Our starting design is a 116-residue nanobody that sits against a helix and the neighboring loops of its target, a tetrapyrrole methylase domain-containing protein from a Xanthomonadales bacterium. Every structure and outcome here is a computational prediction, and none has been measured.

The target, possibly one domain of the protein, reads: MTSEAAQASEVLYLGGDGSVPDGLYARLLEASSALIVLDVVDCKPVIDHLRMLARRQGQSIYSWSSQHGLASLREAGIAVPGSQRPADALRYVLQSNHFGIYLFPEVTANIYGQFGPQLRQVARALPGVDRKVVLMGSQIRLPAGLDALCSHLTLATRTAPRLRLRDGRWVI

The starting nanobody reads: EVQLVESGGGLVQAGGSLGLSCSASGLEEPIYSMGWYRQAPGKQREFVARIKYLGTINYADTVKGRFTISRDNAKNTVYLQMNSLKPEDTAVYYCSSRTFNGQEYWGQGTLVTVSS

Folding the sequences together gives this model.
Amino acid sequence: MTSEAAQASEVLYLGGDGSVPDGLYARLLEASSALIVLDVVDCKPVIDHLRMLARRQGQSIYSWSSQHGLASLREAGIAVPGSQRPADALRYVLQSNHFGIYLFPEVTANIYGQFGPQLRQVARALPGVDRKVVLMGSQIRLPAGLDALCSHLTLATRTAPRLRLRDGRWVI
Amino acid sequence: EVQLVESGGGLVQAGGSLGLSCSASGLEEPIYSMGWYRQAPGKQREFVARIKYLGTINYADTVKGRFTISRDNAKNTVYLQMNSLKPEDTAVYYCSSRTFNGQEYWGQGTLVTVSS
């Protein structure tokens, strides 16, 4: 019996100008799981938004790429040595206990072959652990056992508002 | 300078209740979370409860259903209501806070003793 019931996903909306909502960082930290799936069509605006926060306010945020590994969004030119493979990056995250948000943008379909068992270790973090690993992209698919251990967020375009009476409500 | 001050500790009989509070002052950075840890003699400090900025609450399994964390944002104060206390709950209880950039602060601790 396959259970393909849609995982509940918290939905946040892009602004009318495509801007990333100011509350995204807090929602990532608030997630109940240490492993977050962020469903978003374009990762670049999200990364740019979080970089600005990190640079201006000091938030501990890293973004992974195969070319640079885990790169700090707070300090230009700073990256974790030897983290160009996803499994090595996750091993660093698990071993360091460093507070922060670790972004893995544009996740590919071969996620398990690249990330290995460390993803499950991240998802099973004890309640006191504060760091977050964020898998970002569109149509991310995880095995059901792992998927059920994740927090799910969607960053979507705004739908047309329902028209309502004036009074702080939308009007048709 | 950030200071966290705990209060409410004391001696209580098993099965009893006790309320702890923790006030933060001198805040230079926004607080992301506040919570409680405890350390019994000869043991490592262990997580008890945390309340996060948007209201998410975490409890250690050993206290779920008996302890309740709450907060008053206007006063930068977090509370821990401890019910159905057991001798195993005897410990120094520490308040902790973490700012959005990861800086962690600790209070001096308050002793809770649960007698059998």

Residues are numbered sequentially along each chain, without an antibody numbering scheme. The binder's CDR2 wraps around E30 on the target helix, while Y32 in CDR1 and F100 in CDR3 rest on target L29. Binder F47 and R50 meet the target loop at P127 and G128, and binder R98 forms a salt bridge with target D130. Each design is built from, and compared with, the best so far, which we call the working design.

We begin with L54Q. This CDR2 leucine lies against target A26, R27 and E30, and its backbone hydrogen-bonds to E30. The design ranks lower, with no reliable placement on the target. Glutamine is similar in size but polar, so it is probably a poorer cover for an alanine and the hydrocarbon stems of two charged side chains.

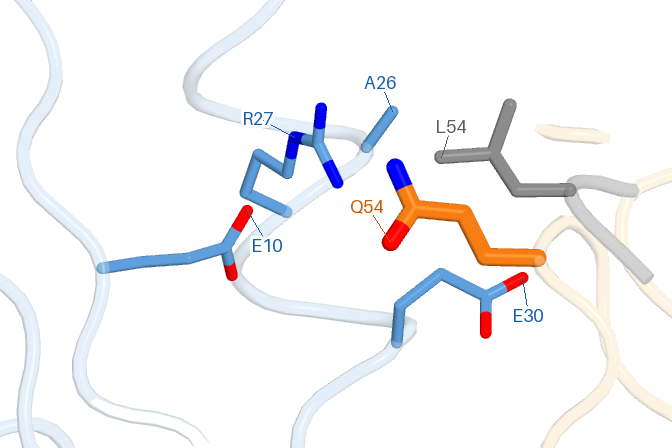
L54Q near target A26, R27 and E30, with the old side chain in gray, the new one in orange and target residues in blue. Each close-up shows one of several predicted models, with close polar atoms joined by dashes; a bond that most other predictions lack is treated as absent in the text.

Next comes K52W/G55E. Binder K52 hydrogen-bonds to the backbone of target L29 and leans on E30, though it lies near the like charge of target K132. Binder G55 offers E30 a backbone hydrogen bond. This pair ranks far lower, and the prediction settles on no clear pose. Tryptophan may be too bulky, or the new glutamate may repel target E30.

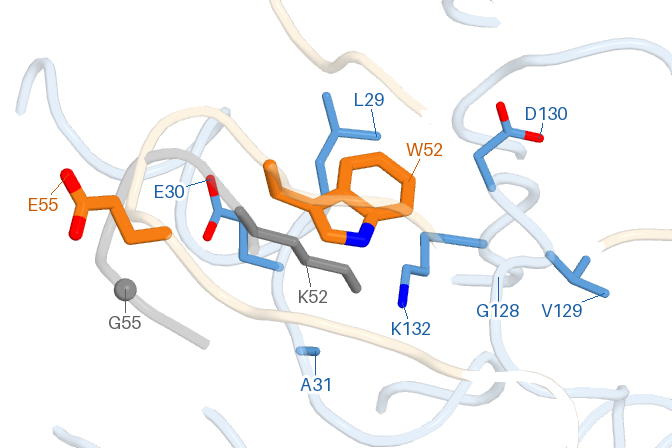
K52W/G55E with target L29, E30, A31 and K132.

Y32A/K52I changes two binder residues that hydrogen-bond to the backbone of target L29, the tyrosine also resting against that leucine. It ranks far lower, without a dependable binding mode. Neither new side chain can donate a hydrogen bond, and alanine gives up the ring's surface, but we cannot apportion the blame.

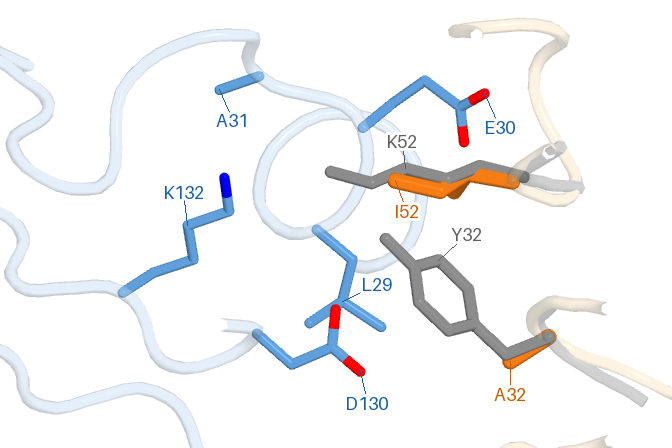
Y32A/K52I overlaid on the earlier pose, beside target L29, E30 and A31.

With E29R/I31L we move to two CDR1 positions that have no steady contact with the target. The ranking is essentially unchanged. The new residues make no lasting contact either, which probably explains why even a charge reversal goes unnoticed. The starting design remains our working design.

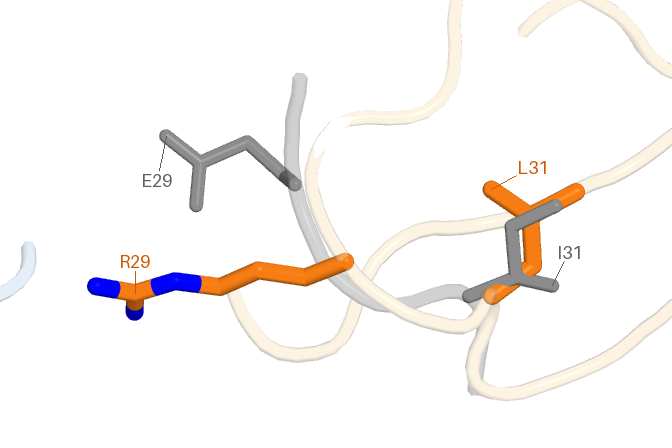
E29R/I31L with the old binder overlaid on the new pose and no target residue close enough to draw.

R50F/L54Y replaces the arginine that hydrogen-bonds to the backbone of target P127 and G128, along with the leucine on the target helix. The result ranks far lower, and its placement is uncertain. Phenylalanine cannot make the arginine's bonds, and tyrosine brings a hydroxyl toward a partly nonpolar patch. Either could be responsible.

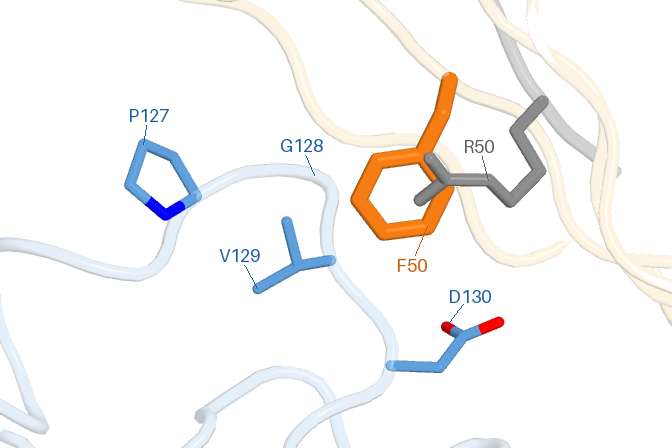
R50F, one of the two mutations, near target P127, G128 and D130.

Y53I/L54K pairs that same leucine with binder Y53, which only grazes target A26 and E30. This design ranks far lower, with no trustworthy pose. Lysine puts a charge where leucine gave nonpolar cover, although the change at 53 could also contribute.

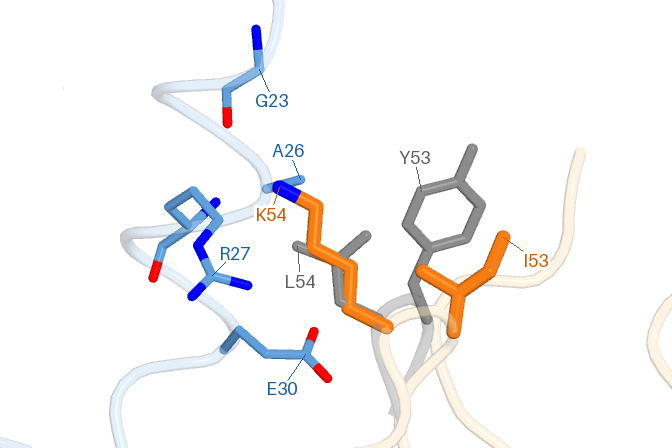
Y53I/L54K overlaid on the earlier pose, beside target A26, R27 and E30.

Now take L54K alone, again replacing the side chain that lies over target A26, R27 and E30. It too ranks far lower and finds no convincing pose, so lysine is sufficient for a large drop. Pairing it with target E30 looks attractive on paper, but target R27 is also close, and a charged group is probably ill suited to covering A26.

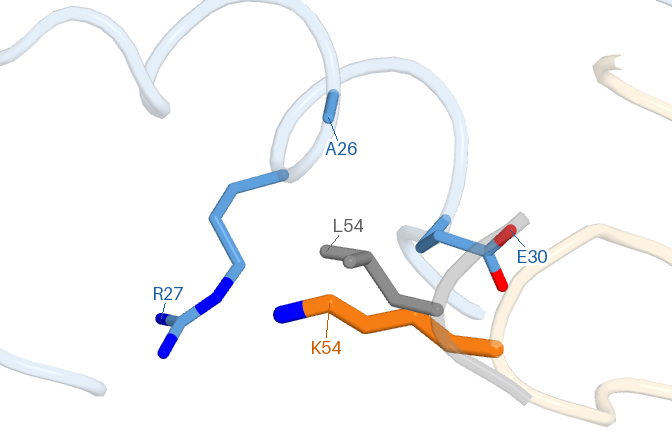
L54K next to target A26, R27 and E30.

Y32F removes just the hydroxyl from the tyrosine that touches target L29 and hydrogen-bonds to its backbone. The design ranks far higher and becomes the working design. The ring now contacts both L29 and E30, and interactions appear elsewhere: binder Y37 bonds to the backbone of target G128, binder K52 to that of target A31, and binder N58 meets target P127. Losing the hydroxyl seems to let the interface settle more snugly. A modelled hydrogen bond is not always worth keeping.

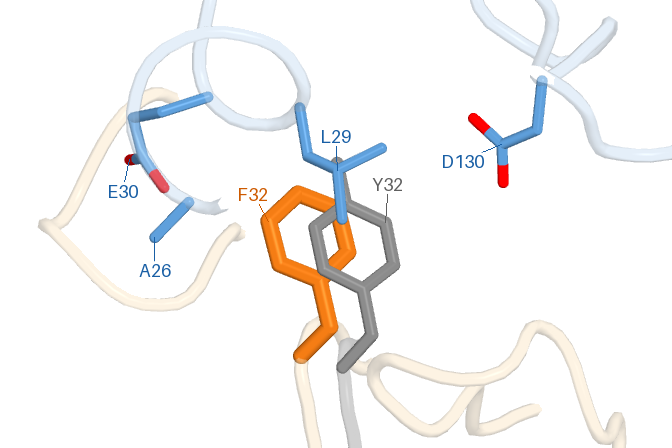
Y32F among target A26, L29, E30 and D130.

On that background we try L54F/Y59M. The leucine now lies on target R27 and E30, while binder Y59 only brushes target P127. The pair ranks higher, and both mutations are carried forward. F54 keeps the backbone bond to E30 and extends its cover to A26, whereas M59 stays at the fringe. The broader nonpolar face is the likelier explanation, though this design does not separate the two mutations.

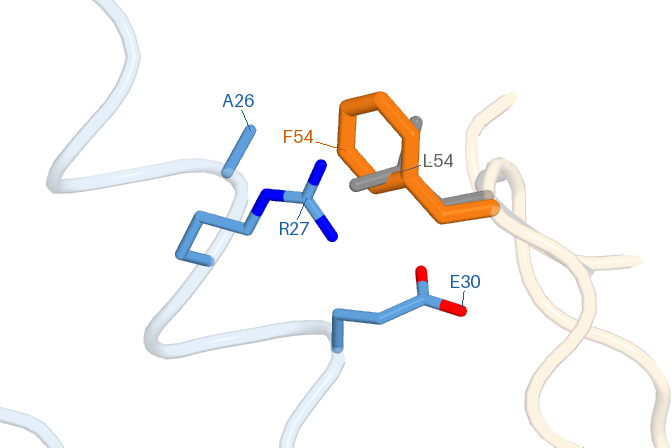
L54F, one of the two mutations, with target A26, R27 and E30.

F32Y/F54L restores the original residues in place of the ring on target L29 and E30 and the ring on A26, R27 and E30. It ranks far lower. Position 32 loses E30, position 54 loses A26, and binder Y37 no longer bonds to target G128. Binder M59 is still present, so it apparently cannot sustain the gains without the phenylalanines.

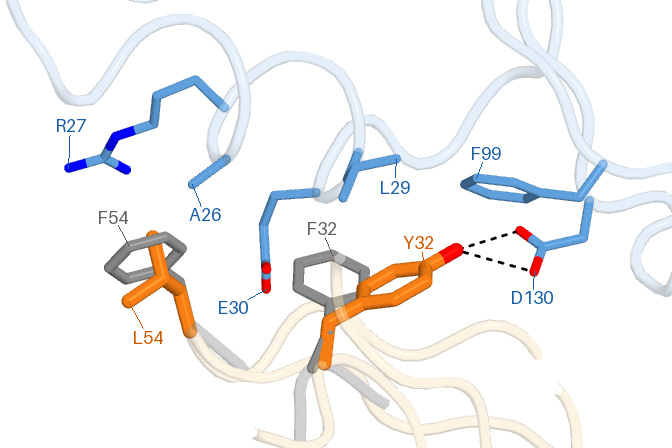
F32Y/F54L beside target A26, R27, L29 and E30.

In F54K/N58Y, the binder exchanges its ring on the target helix and the asparagine that touches target P127. The design ranks far lower, and no pose can be trusted. That agrees with the earlier lysine at 54, although the bulkier residue at 58 may add to the damage.

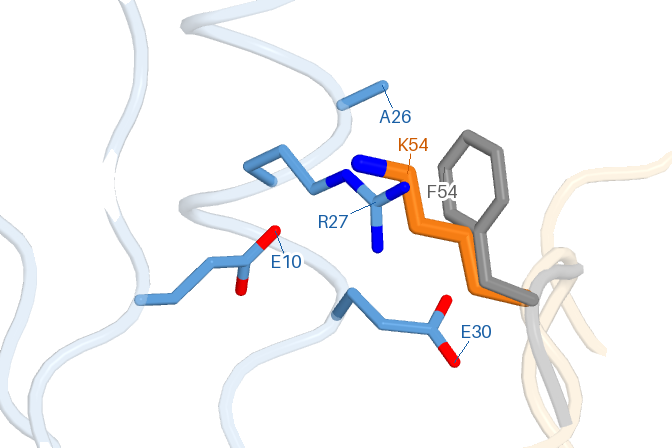
F54K, one of the two mutations, overlaid on the earlier pose near target A26, R27 and E30.

F32Y/N101P alters the ring on target L29 and E30 and a CDR3 asparagine that skims target Q57 and Q59. This one ranks lower. The tyrosine hydrogen-bonds to target D130 but loses E30, and P101 makes only glancing contacts. Binder F54 also slips off target A26, and binder R98 packs less against D130. The hydroxyl may again be shifting the fit, though proline could be constraining CDR3 as well.

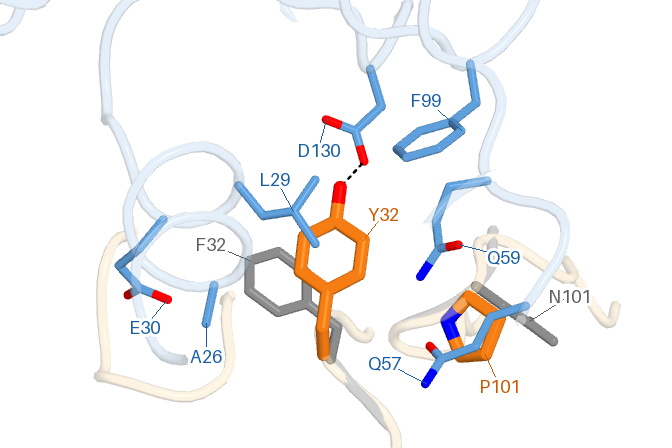
F32Y/N101P with target L29, E30, Q57, Q59 and D130.

We turn to K52N/N58F. The binder's lysine now bonds to the backbone of both target L29 and A31, and its asparagine rests on target P127. The design ranks far lower, with no well-defined pose. Asparagine at 52 is probably too short to reach those backbone oxygens, but the new ring at 58 is a suspect too.

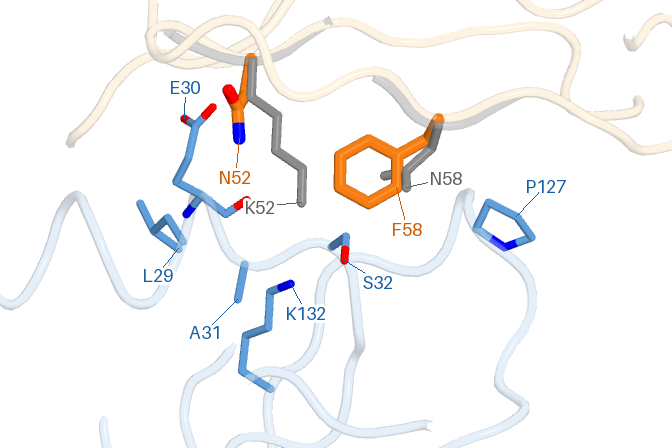
K52N/N58F overlaid on the earlier pose, near target L29, E30, A31 and P127.

R50Y/Y53K replaces an arginine that now forms a salt bridge with target D130, and a tyrosine whose backbone bonds to target E30. It ranks about level with the working design, which we keep. Y50 has no steady contact, while K53 preserves the backbone bond. Either the salt bridge is dispensable or the lysine offsets its loss.

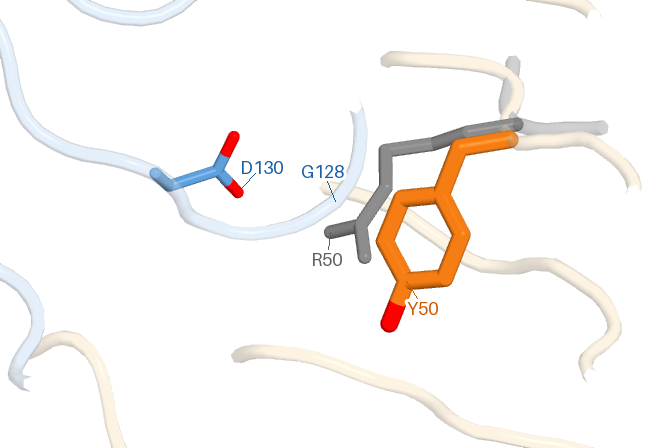
R50Y, one of the two mutations, near target G128 and D130.

K52H/G102F changes the lysine bonded to target L29 and A31, plus a CDR3 glycine that scarcely reaches target F99. Here the design ranks far lower, and its docking is unresolved. Histidine lacks lysine's reach and is usually uncharged, so it may miss the backbone oxygens. Replacing the glycine could also distort CDR3.

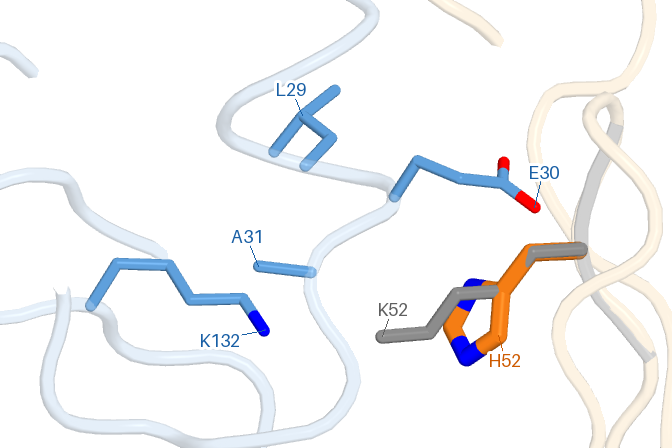
K52H, one of the two mutations, overlaid on the earlier pose beside target L29, E30, A31 and K132.

Y53K/N101T changes the tyrosine whose backbone bonds to target E30 and the asparagine at the edge of target Q57 and Q59. It ranks higher and becomes the working design. K53 keeps the backbone bond, and T101 lightly touches target Y25, Q57, G58, Q59 and F99. Binder R50 gains packing on target D130, while binder F54 loses target R27. These small shifts do not clearly explain the gain, and neither mutation can claim it alone.

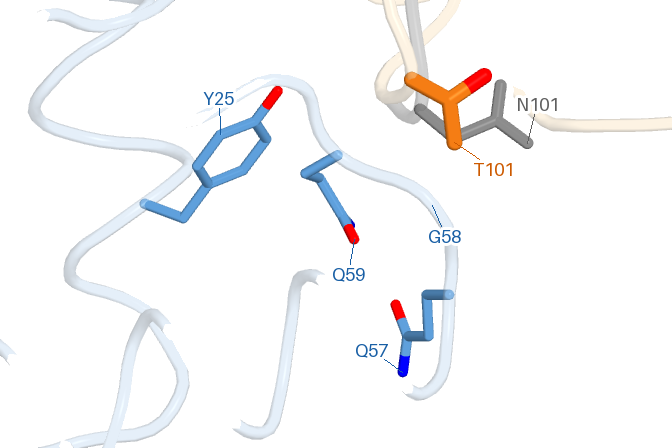
N101T, one of the two mutations, near target Y25, Q57, G58 and Q59.

Consider F54N, which replaces the ring now covering target A26 and E30. The design ranks far lower. Asparagine touches only E30, and the backbone bonds to that residue from binder positions 53, 54 and 55 all disappear. Binder R50 loses its bond to target G128, though binder F32 gains contact with target D130. A large nonpolar side chain at 54 seems to hold the whole CDR2 turn in place.

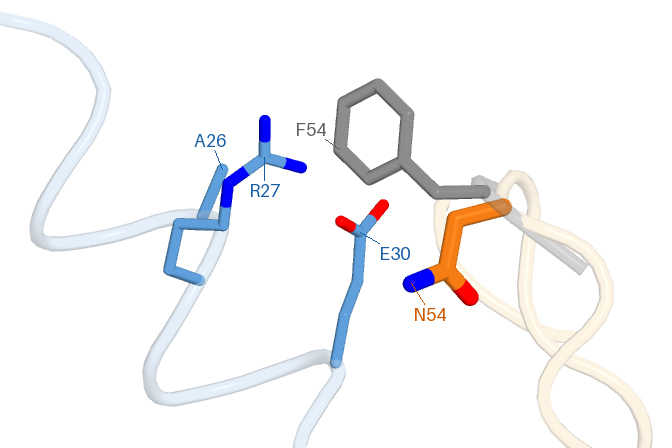
F54N beside target A26, R27 and E30.

F32I/F54L puts aliphatic side chains in place of the rings on target L29 and E30 and on target A26 and E30. It ranks lower. I32 reaches only L29, and L54 trades A26 for R27. Binder K53 loses its backbone bond to E30, although binder F100 gains packing on target Y25. Being nonpolar is apparently not the whole story, and a flat ring probably fits better at one or both positions.

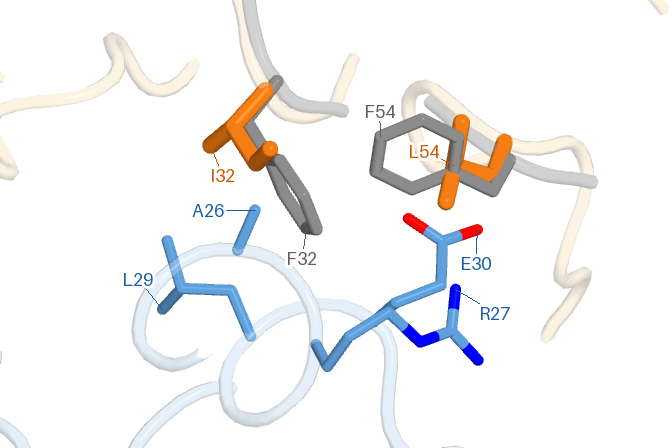
F32I/F54L with target A26, R27, L29 and E30.

The best design overall therefore carries Y32F/Y53K/L54F/Y59M/N101T. It ranks far higher than the start, and its interface is predicted with confidence.

Its sequence is: EVQLVESGGGLVQAGGSLGLSCSASGLEEPIFSMGWYRQAPGKQREFVARIKKFGTINMADTVKGRFTISRDNAKNTVYLQMNSLKPEDTAVYYCSSRTFTGQEYWGQGTLVTVSS

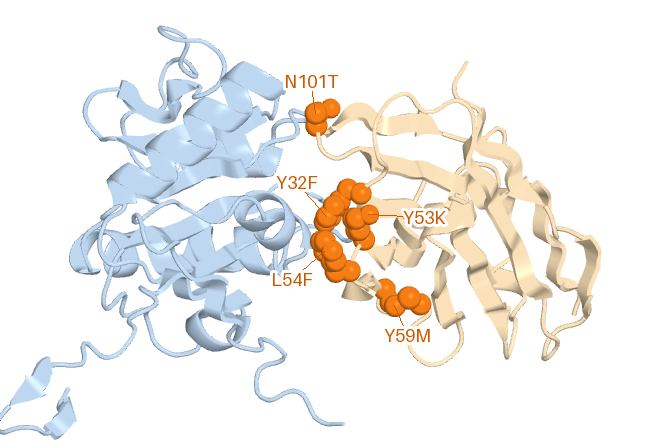
The final complex, with the target in pale blue, the binder in pale orange and the side chains that differ from the start as orange spheres.

So what does this target want? The predictions favor a binder that surrounds target E30, with hydrogen bonds from the backbone of binder residues 53 to 56 and from the T56 side chain. They favor phenylalanine on either side: at 32 against target L29 and E30, where dropping the hydroxyl is the clearest single gain, and at 54 over target A26 and E30. They also favor keeping the long lysine at 52 for the backbone of target L29 and A31, though it was only ever replaced alongside another mutation.

Around that core, binder Y37 and F47 meet the target's P127 and G128 loop, binder R50 and R98 pair with target D130, and the backbone of binder F100 bonds to target Y25. Of these, only R50 was varied, and it may be replaceable. Binder positions 29 and 31 appear tolerant, and the individual value of K53, M59 and T101 is unresolved. What the predictions most clearly disfavor is a hydroxyl on the ring at 32 and a polar or charged side chain at 54.